# Editing a nanobody against a bacterial plasmid stabilization protein

The target is a bacterial plasmid stabilization protein: MNYAFHPEALQEYLDGVSWYAHISPRVAEAFILDAEGAIERILTHPRAWPVLEDDVRRCLLKRFPFAIYYCIEDAAITLYAVMHTSRRPGYWRSRTE

The starting nanobody, numbered sequentially rather than by an antibody scheme, is: QVQLVESVGGLVQPGDSLRLSCAASGPSFLVNGMAWFRQVPGKEREFVSHINYEKIADYADSVEGRFTISRDSAKRTVYLQMNTLAPEDTAAYYCAAGRDVFKPVTRPEDVDSWGQGTLVTVSS

Nothing here has been measured: every structure and outcome is a computer prediction.

## The CDR3 and CDR2 loops

Where does D100S, in the binder's CDR3, stand against the starting design in predicted binding? Behind it. The edit trades a negative charge for a small, neutral hydroxyl. Neither design has a reliable placement on the target, so contacts cannot explain the loss, and the starting design remains the current lead.

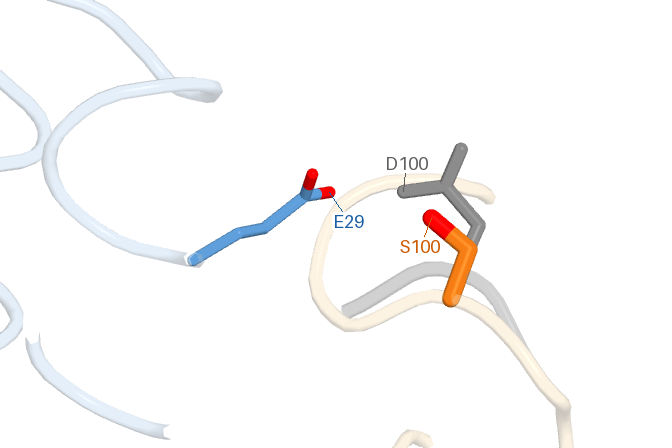
D100S near target E29, with the old side chain in gray, the new one in orange and the target in blue. These views use one predicted model apiece and draw its polar contacts as dashes; the text follows the consensus of the predictions, so the two can differ.

Which direction does predicted binding move with Y53S, in CDR2? Downward. Serine keeps a hydroxyl but gives up tyrosine's aromatic ring. The ring may be useful, although without a dependable pose we cannot say what it touches.

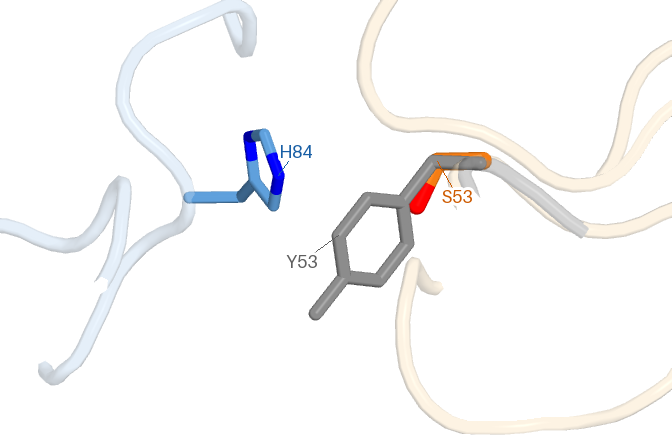
Y53S near target H84, with the old binder laid onto the new pose.

Is E54L, next door in CDR2, predicted to bind better, worse or the same? Worse. A hydrophobic branch replaces a carboxylate that can accept hydrogen bonds, and the binder's position stays uncertain.

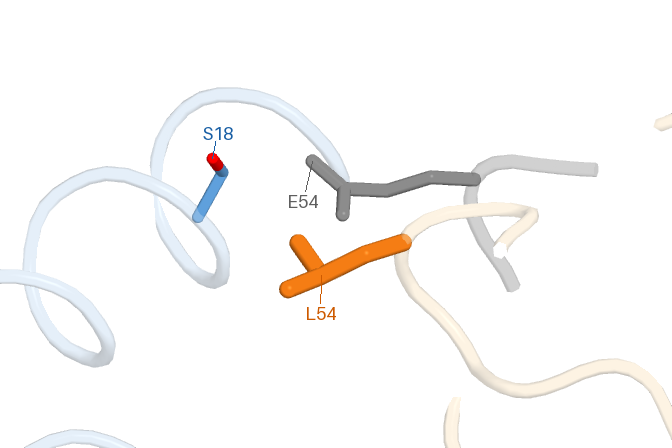
E54L near target S18.

If we make E54D, do we lose predicted affinity? Yes, it falls. Aspartate keeps the charge on a side chain one carbon shorter, which hints that reach matters too, though there is still no trustworthy pose to check. None of these edits is kept.

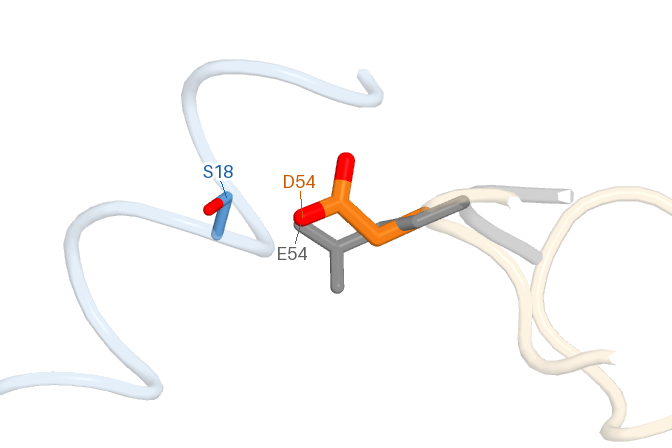
E54D near target S18.

## The CDR1 loop

Where does P27I, in CDR1, place the design in predicted binding? Ahead of the current lead. A credible pose now appears, with the binder's I27 resting against target E36, I39 and E40. Isoleucine plausibly suits this patch because it can meet both another hydrophobic side chain and the carbon stems of the glutamates. Removing proline may also free the loop's backbone. The P27I design becomes the current lead.

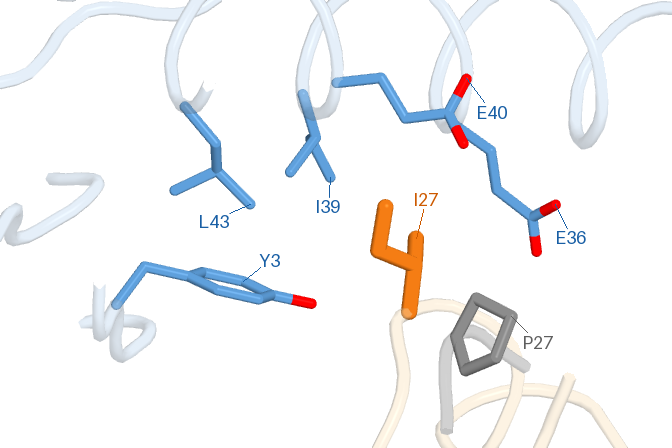
P27I with target Y3, E36, I39, E40 and L43.

Which way does modelled binding go with S28R, at the next CDR1 position? Nowhere much; it stays about flat. The binder's S28 hydrogen-bonds to target E36. Arginine forms a salt bridge there instead and lies against target I32 and E36, while the binder's F102 loses its contact with target E29. The gains and losses may simply cancel, especially as exposed salt bridges often add little. Serine stays.

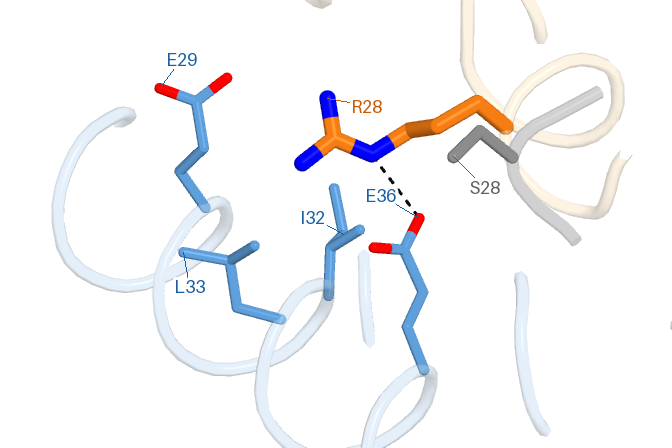
S28R with target E29, I32, L33 and E36.

## Along the target's helices

Is Y53W, in CDR2, better, worse or the same for predicted binding? Worse. In the current lead, the binder's Y53 leans on target V17 and hydrogen-bonds to target S18. With tryptophan, the pose is no longer reliable. The larger ring lacks tyrosine's hydroxyl and probably cannot reproduce that pairing of contacts.

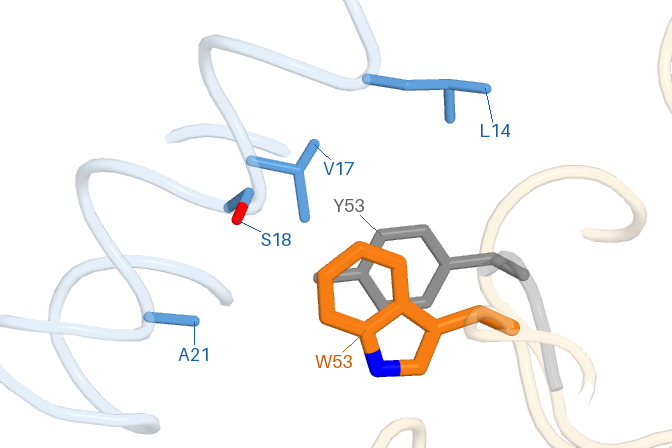
Y53W with target L14, V17, S18 and A21.

Does V31N, in CDR1, cost us predicted affinity? Yes, a great deal. The binder's V31 nestles against target Y13 and I32, and with asparagine the design has no convincing placement. The likely problem is polarity: an amide pressed against this hydrophobic surface would give up water and get little in return.

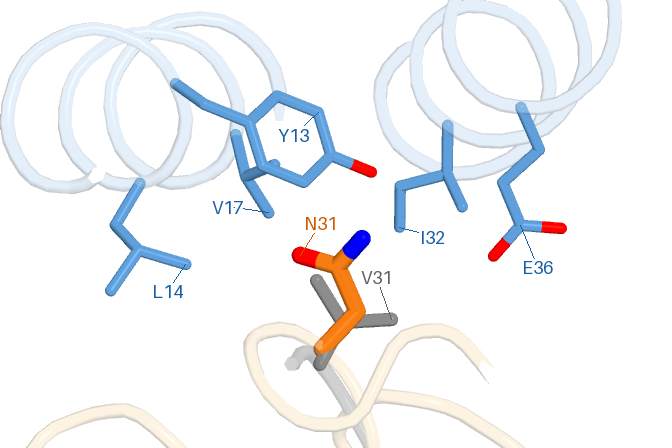
V31N, laid onto the earlier design's pose, with target Y13, V17 and I32.

How does F102W, in CDR3, compare with the current lead in modelled binding? It falls far behind. The binder's F102 spreads across target V17, A21, P25, A28 and E29, a surface made largely of small, nonpolar side chains. Tryptophan leaves the pose in doubt, suggesting that a larger ring does not fit where the phenyl ring does.

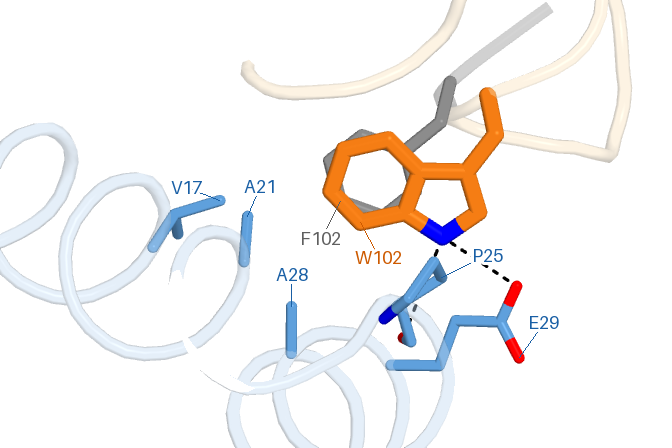
F102W with target V17, A21, P25, A28 and E29.

Which direction does predicted binding take with E54Y, in CDR2? Sharply downward. The binder's E54 hydrogen-bonds to target S18, and the tyrosine design has no dependable pose. Together with the earlier leucine and aspartate results, this suggests a need for a hydrogen-bond acceptor with glutamate's reach and flexibility.

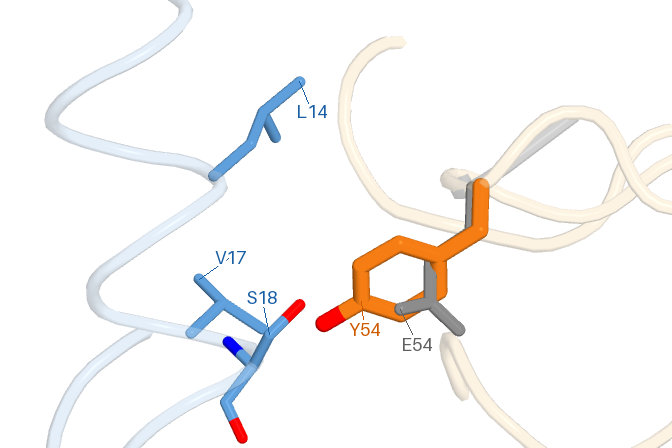
E54Y, laid onto the earlier design's pose, with target L14, V17 and S18.

Is V31W expected to bind better, worse or the same? Far worse. Valine's fit against target Y13 and I32 gives way to an uncertain placement. Tryptophan is largely hydrophobic but much bigger, whereas asparagine is near valine's size but polar. This CDR1 position therefore seems to need a side chain that is both compact and nonpolar.

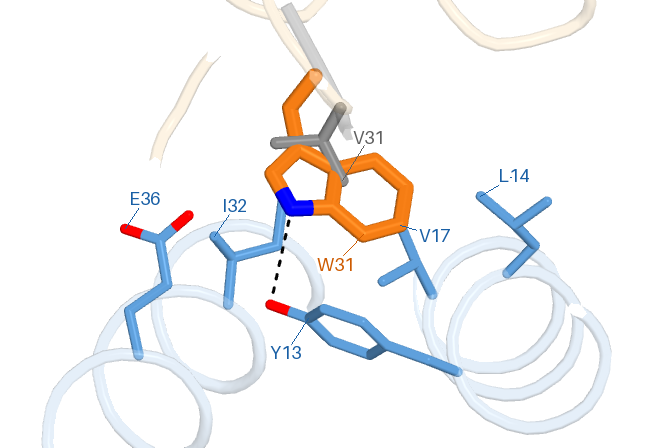
V31W with target Y13, V17, I32 and E36.

If we make Y53E in CDR2, does predicted affinity drop? Yes, steeply, and confidence in the pose goes with it. Glutamate could in principle hydrogen-bond to target S18, but it has no ring to lay on target V17. It also puts a second negative charge beside the binder's E54, which may add to the cost.

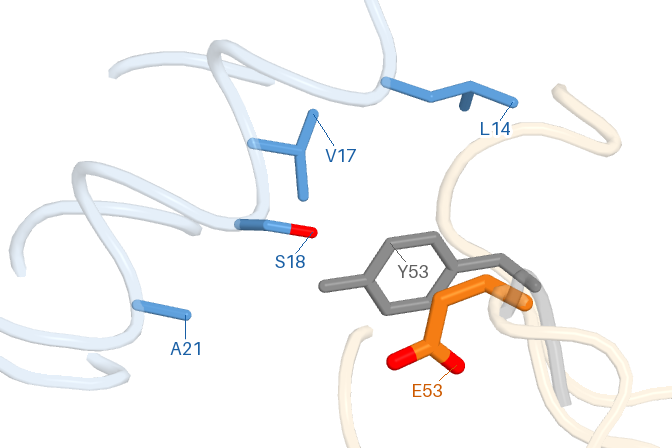
Y53E, laid onto the earlier design's pose, with target L14, V17, S18 and A21.

Where does S28D, in CDR1, stand in predicted binding? Far behind the current lead. Serine donates a hydrogen bond to target E36, whereas charged aspartate cannot and would be expected to repel it. No reliable pose remains. Since arginine is tolerated here, charge is a likelier culprit than size. P27I is still the only edit carried forward.

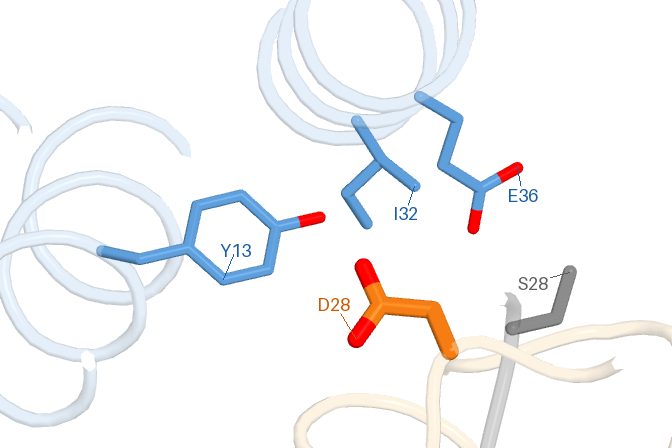
S28D, laid onto the earlier design's pose, with target Y13, I32 and E36.

## Around the hydrophobic patches

Which way does computed binding move with L30P, in CDR1? Upward. The binder's L30 touches target F5, L10 and Y13, while proline keeps L10 and Y13 and lets go of F5. The contacts alone do not explain the gain. One possibility is that proline's ring holds the loop in a favorable shape while still offering a nonpolar surface. L30P joins P27I in the current lead.

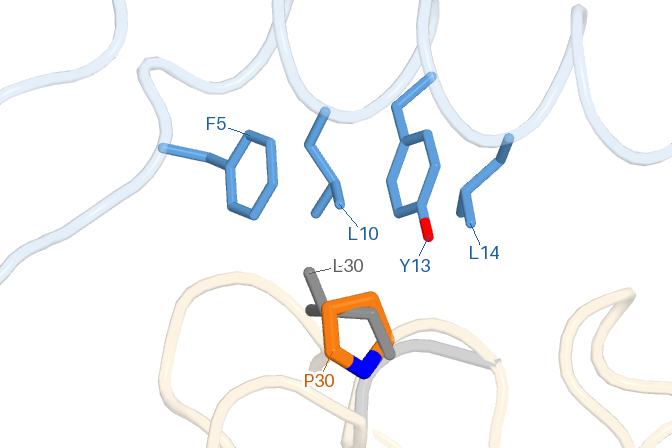
L30P with target F5, L10, Y13 and L14.

Is Y53F, in CDR2, modelled as better, worse or the same? Worse. Phenylalanine still sits against target V17, but the hydrogen bond to target S18 is gone. Only the hydroxyl differs, so this is good evidence that it contributes. With the serine, tryptophan and glutamate results, it suggests the site wants tyrosine's ring and hydroxyl together.

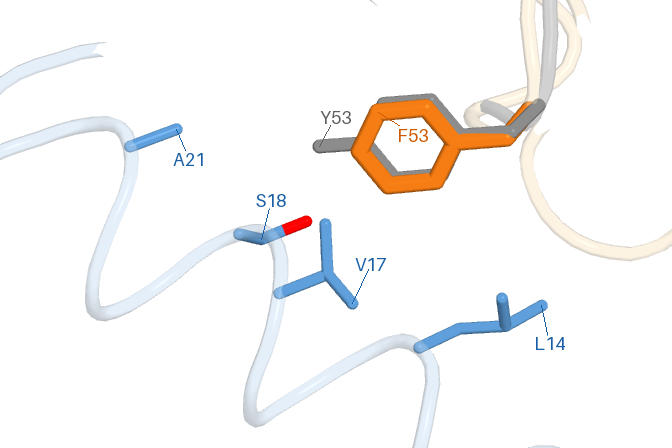
Y53F with target L14, V17, S18 and A21.

Do we give up predicted affinity with F102L, in CDR3? Yes, it declines. Leucine holds on to target P25 but loses phenylalanine's contacts with V17, A21, A28 and E29. It is hydrophobic too, yet apparently too small to cover this patch as a flat ring does. The current lead is unchanged.

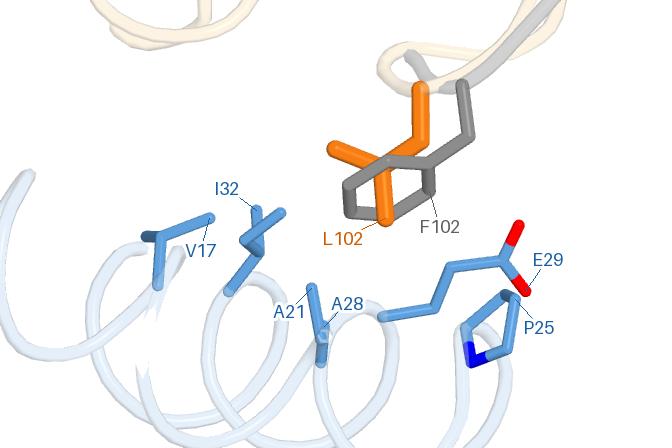
F102L with target V17, A21, P25, A28, E29 and I32.

Where does N32L, in CDR1, rank in predicted binding? Ahead of the current lead. Neither asparagine nor leucine makes a persistent contact with the target, so the interface offers no direct explanation. Leucine may improve packing within the binder and steady the neighboring V31, but that is conjecture. N32L is carried forward with P27I and L30P.

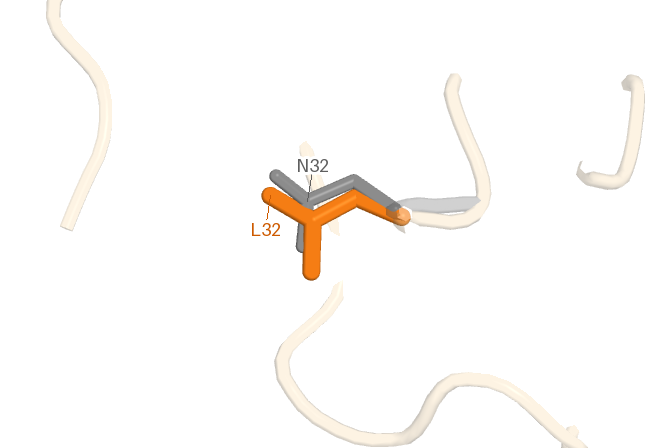
N32L, with no target residue close enough to be drawn.

Which direction does predicted binding go with F102V, in CDR3? Downward. Like leucine, valine keeps only target P25 from the patch that phenylalanine covers. The binder's Y53 picks up packing against target S18, evidently not enough to compensate. With smaller and larger replacements both faring worse, phenylalanine appears to match the site's size and shape, and it stays.

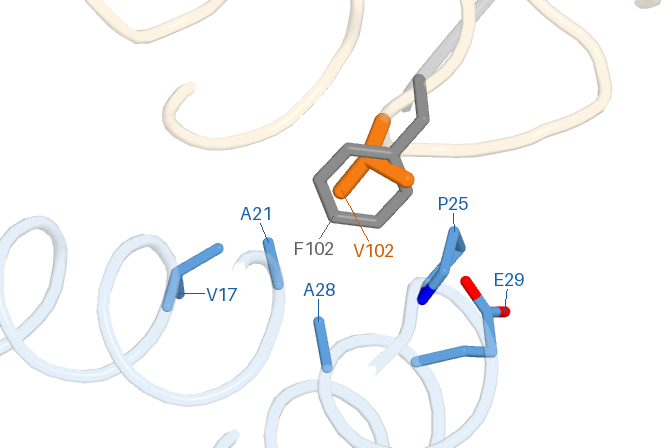
F102V with target V17, A21, P25, A28 and E29.

## The whole complex

The best design overall carries P27I, L30P and N32L, all in CDR1. It is predicted to bind far better than the starting design, although confidence in its modelled interface is only moderate.

Its sequence is: QVQLVESVGGLVQPGDSLRLSCAASGISFPVLGMAWFRQVPGKEREFVSHINYEKIADYADSVEGRFTISRDSAKRTVYLQMNTLAPEDTAAYYCAAGRDVFKPVTRPEDVDSWGQGTLVTVSS

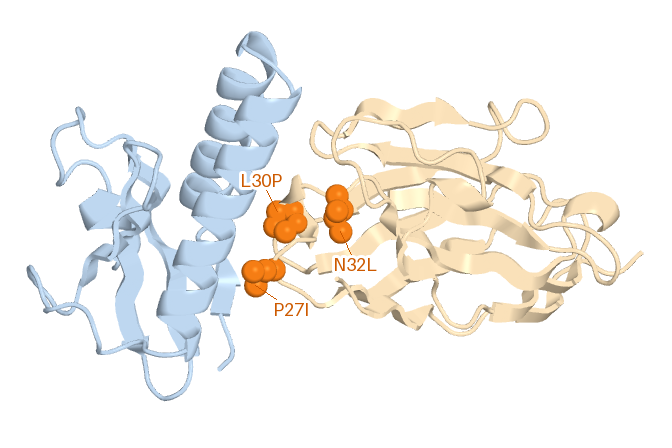
The final complex, with the target in pale blue, the binder in pale orange and the side chains changed by P27I, L30P and N32L as orange spheres.

## What this target wants from a binder

The predictions favor a binder that covers a largely hydrophobic, mostly helical face of the target with closely fitted side chains, backed by hydrogen bonds to target S18 and E36.

In the binder's CDR1, they favor isoleucine at 27, which in the final model lies against target Y3 and E36, and proline at 30, which rests on target L10. Position 31 wants a compact, nonpolar side chain such as valine against target Y13 and I32. Position 28 suits a hydrogen-bond donor for target E36, with serine and arginine faring about equally. Leucine is preferred to asparagine at 32, apparently through an indirect effect.

In CDR2, the models favor tyrosine at 53, with its ring on target L14 and V17 and its hydroxyl bonded to S18, and glutamate at 54 to engage the same serine. In CDR3, they favor phenylalanine at 102, spanning target V17, A21, P25, A28 and E29.

Two unedited binder residues also take part: V101 touches target I32, and framework R76 lies against target Y3 and hydrogen-bonds to its backbone. The binder's D100 sits near the like-charged target E29, but whether removing that charge would help is unsettled, since D100S fared worse when tried on a design with no reliable pose.

The predictions argue against a negative charge at binder position 28 or 53, a polar side chain at 31, tryptophan at 31, 53 or 102, and smaller aliphatic side chains at 102. They also favor leaving the hydrogen bonds to target S18 intact, since even the conservative edits Y53F and E54D lower modelled binding.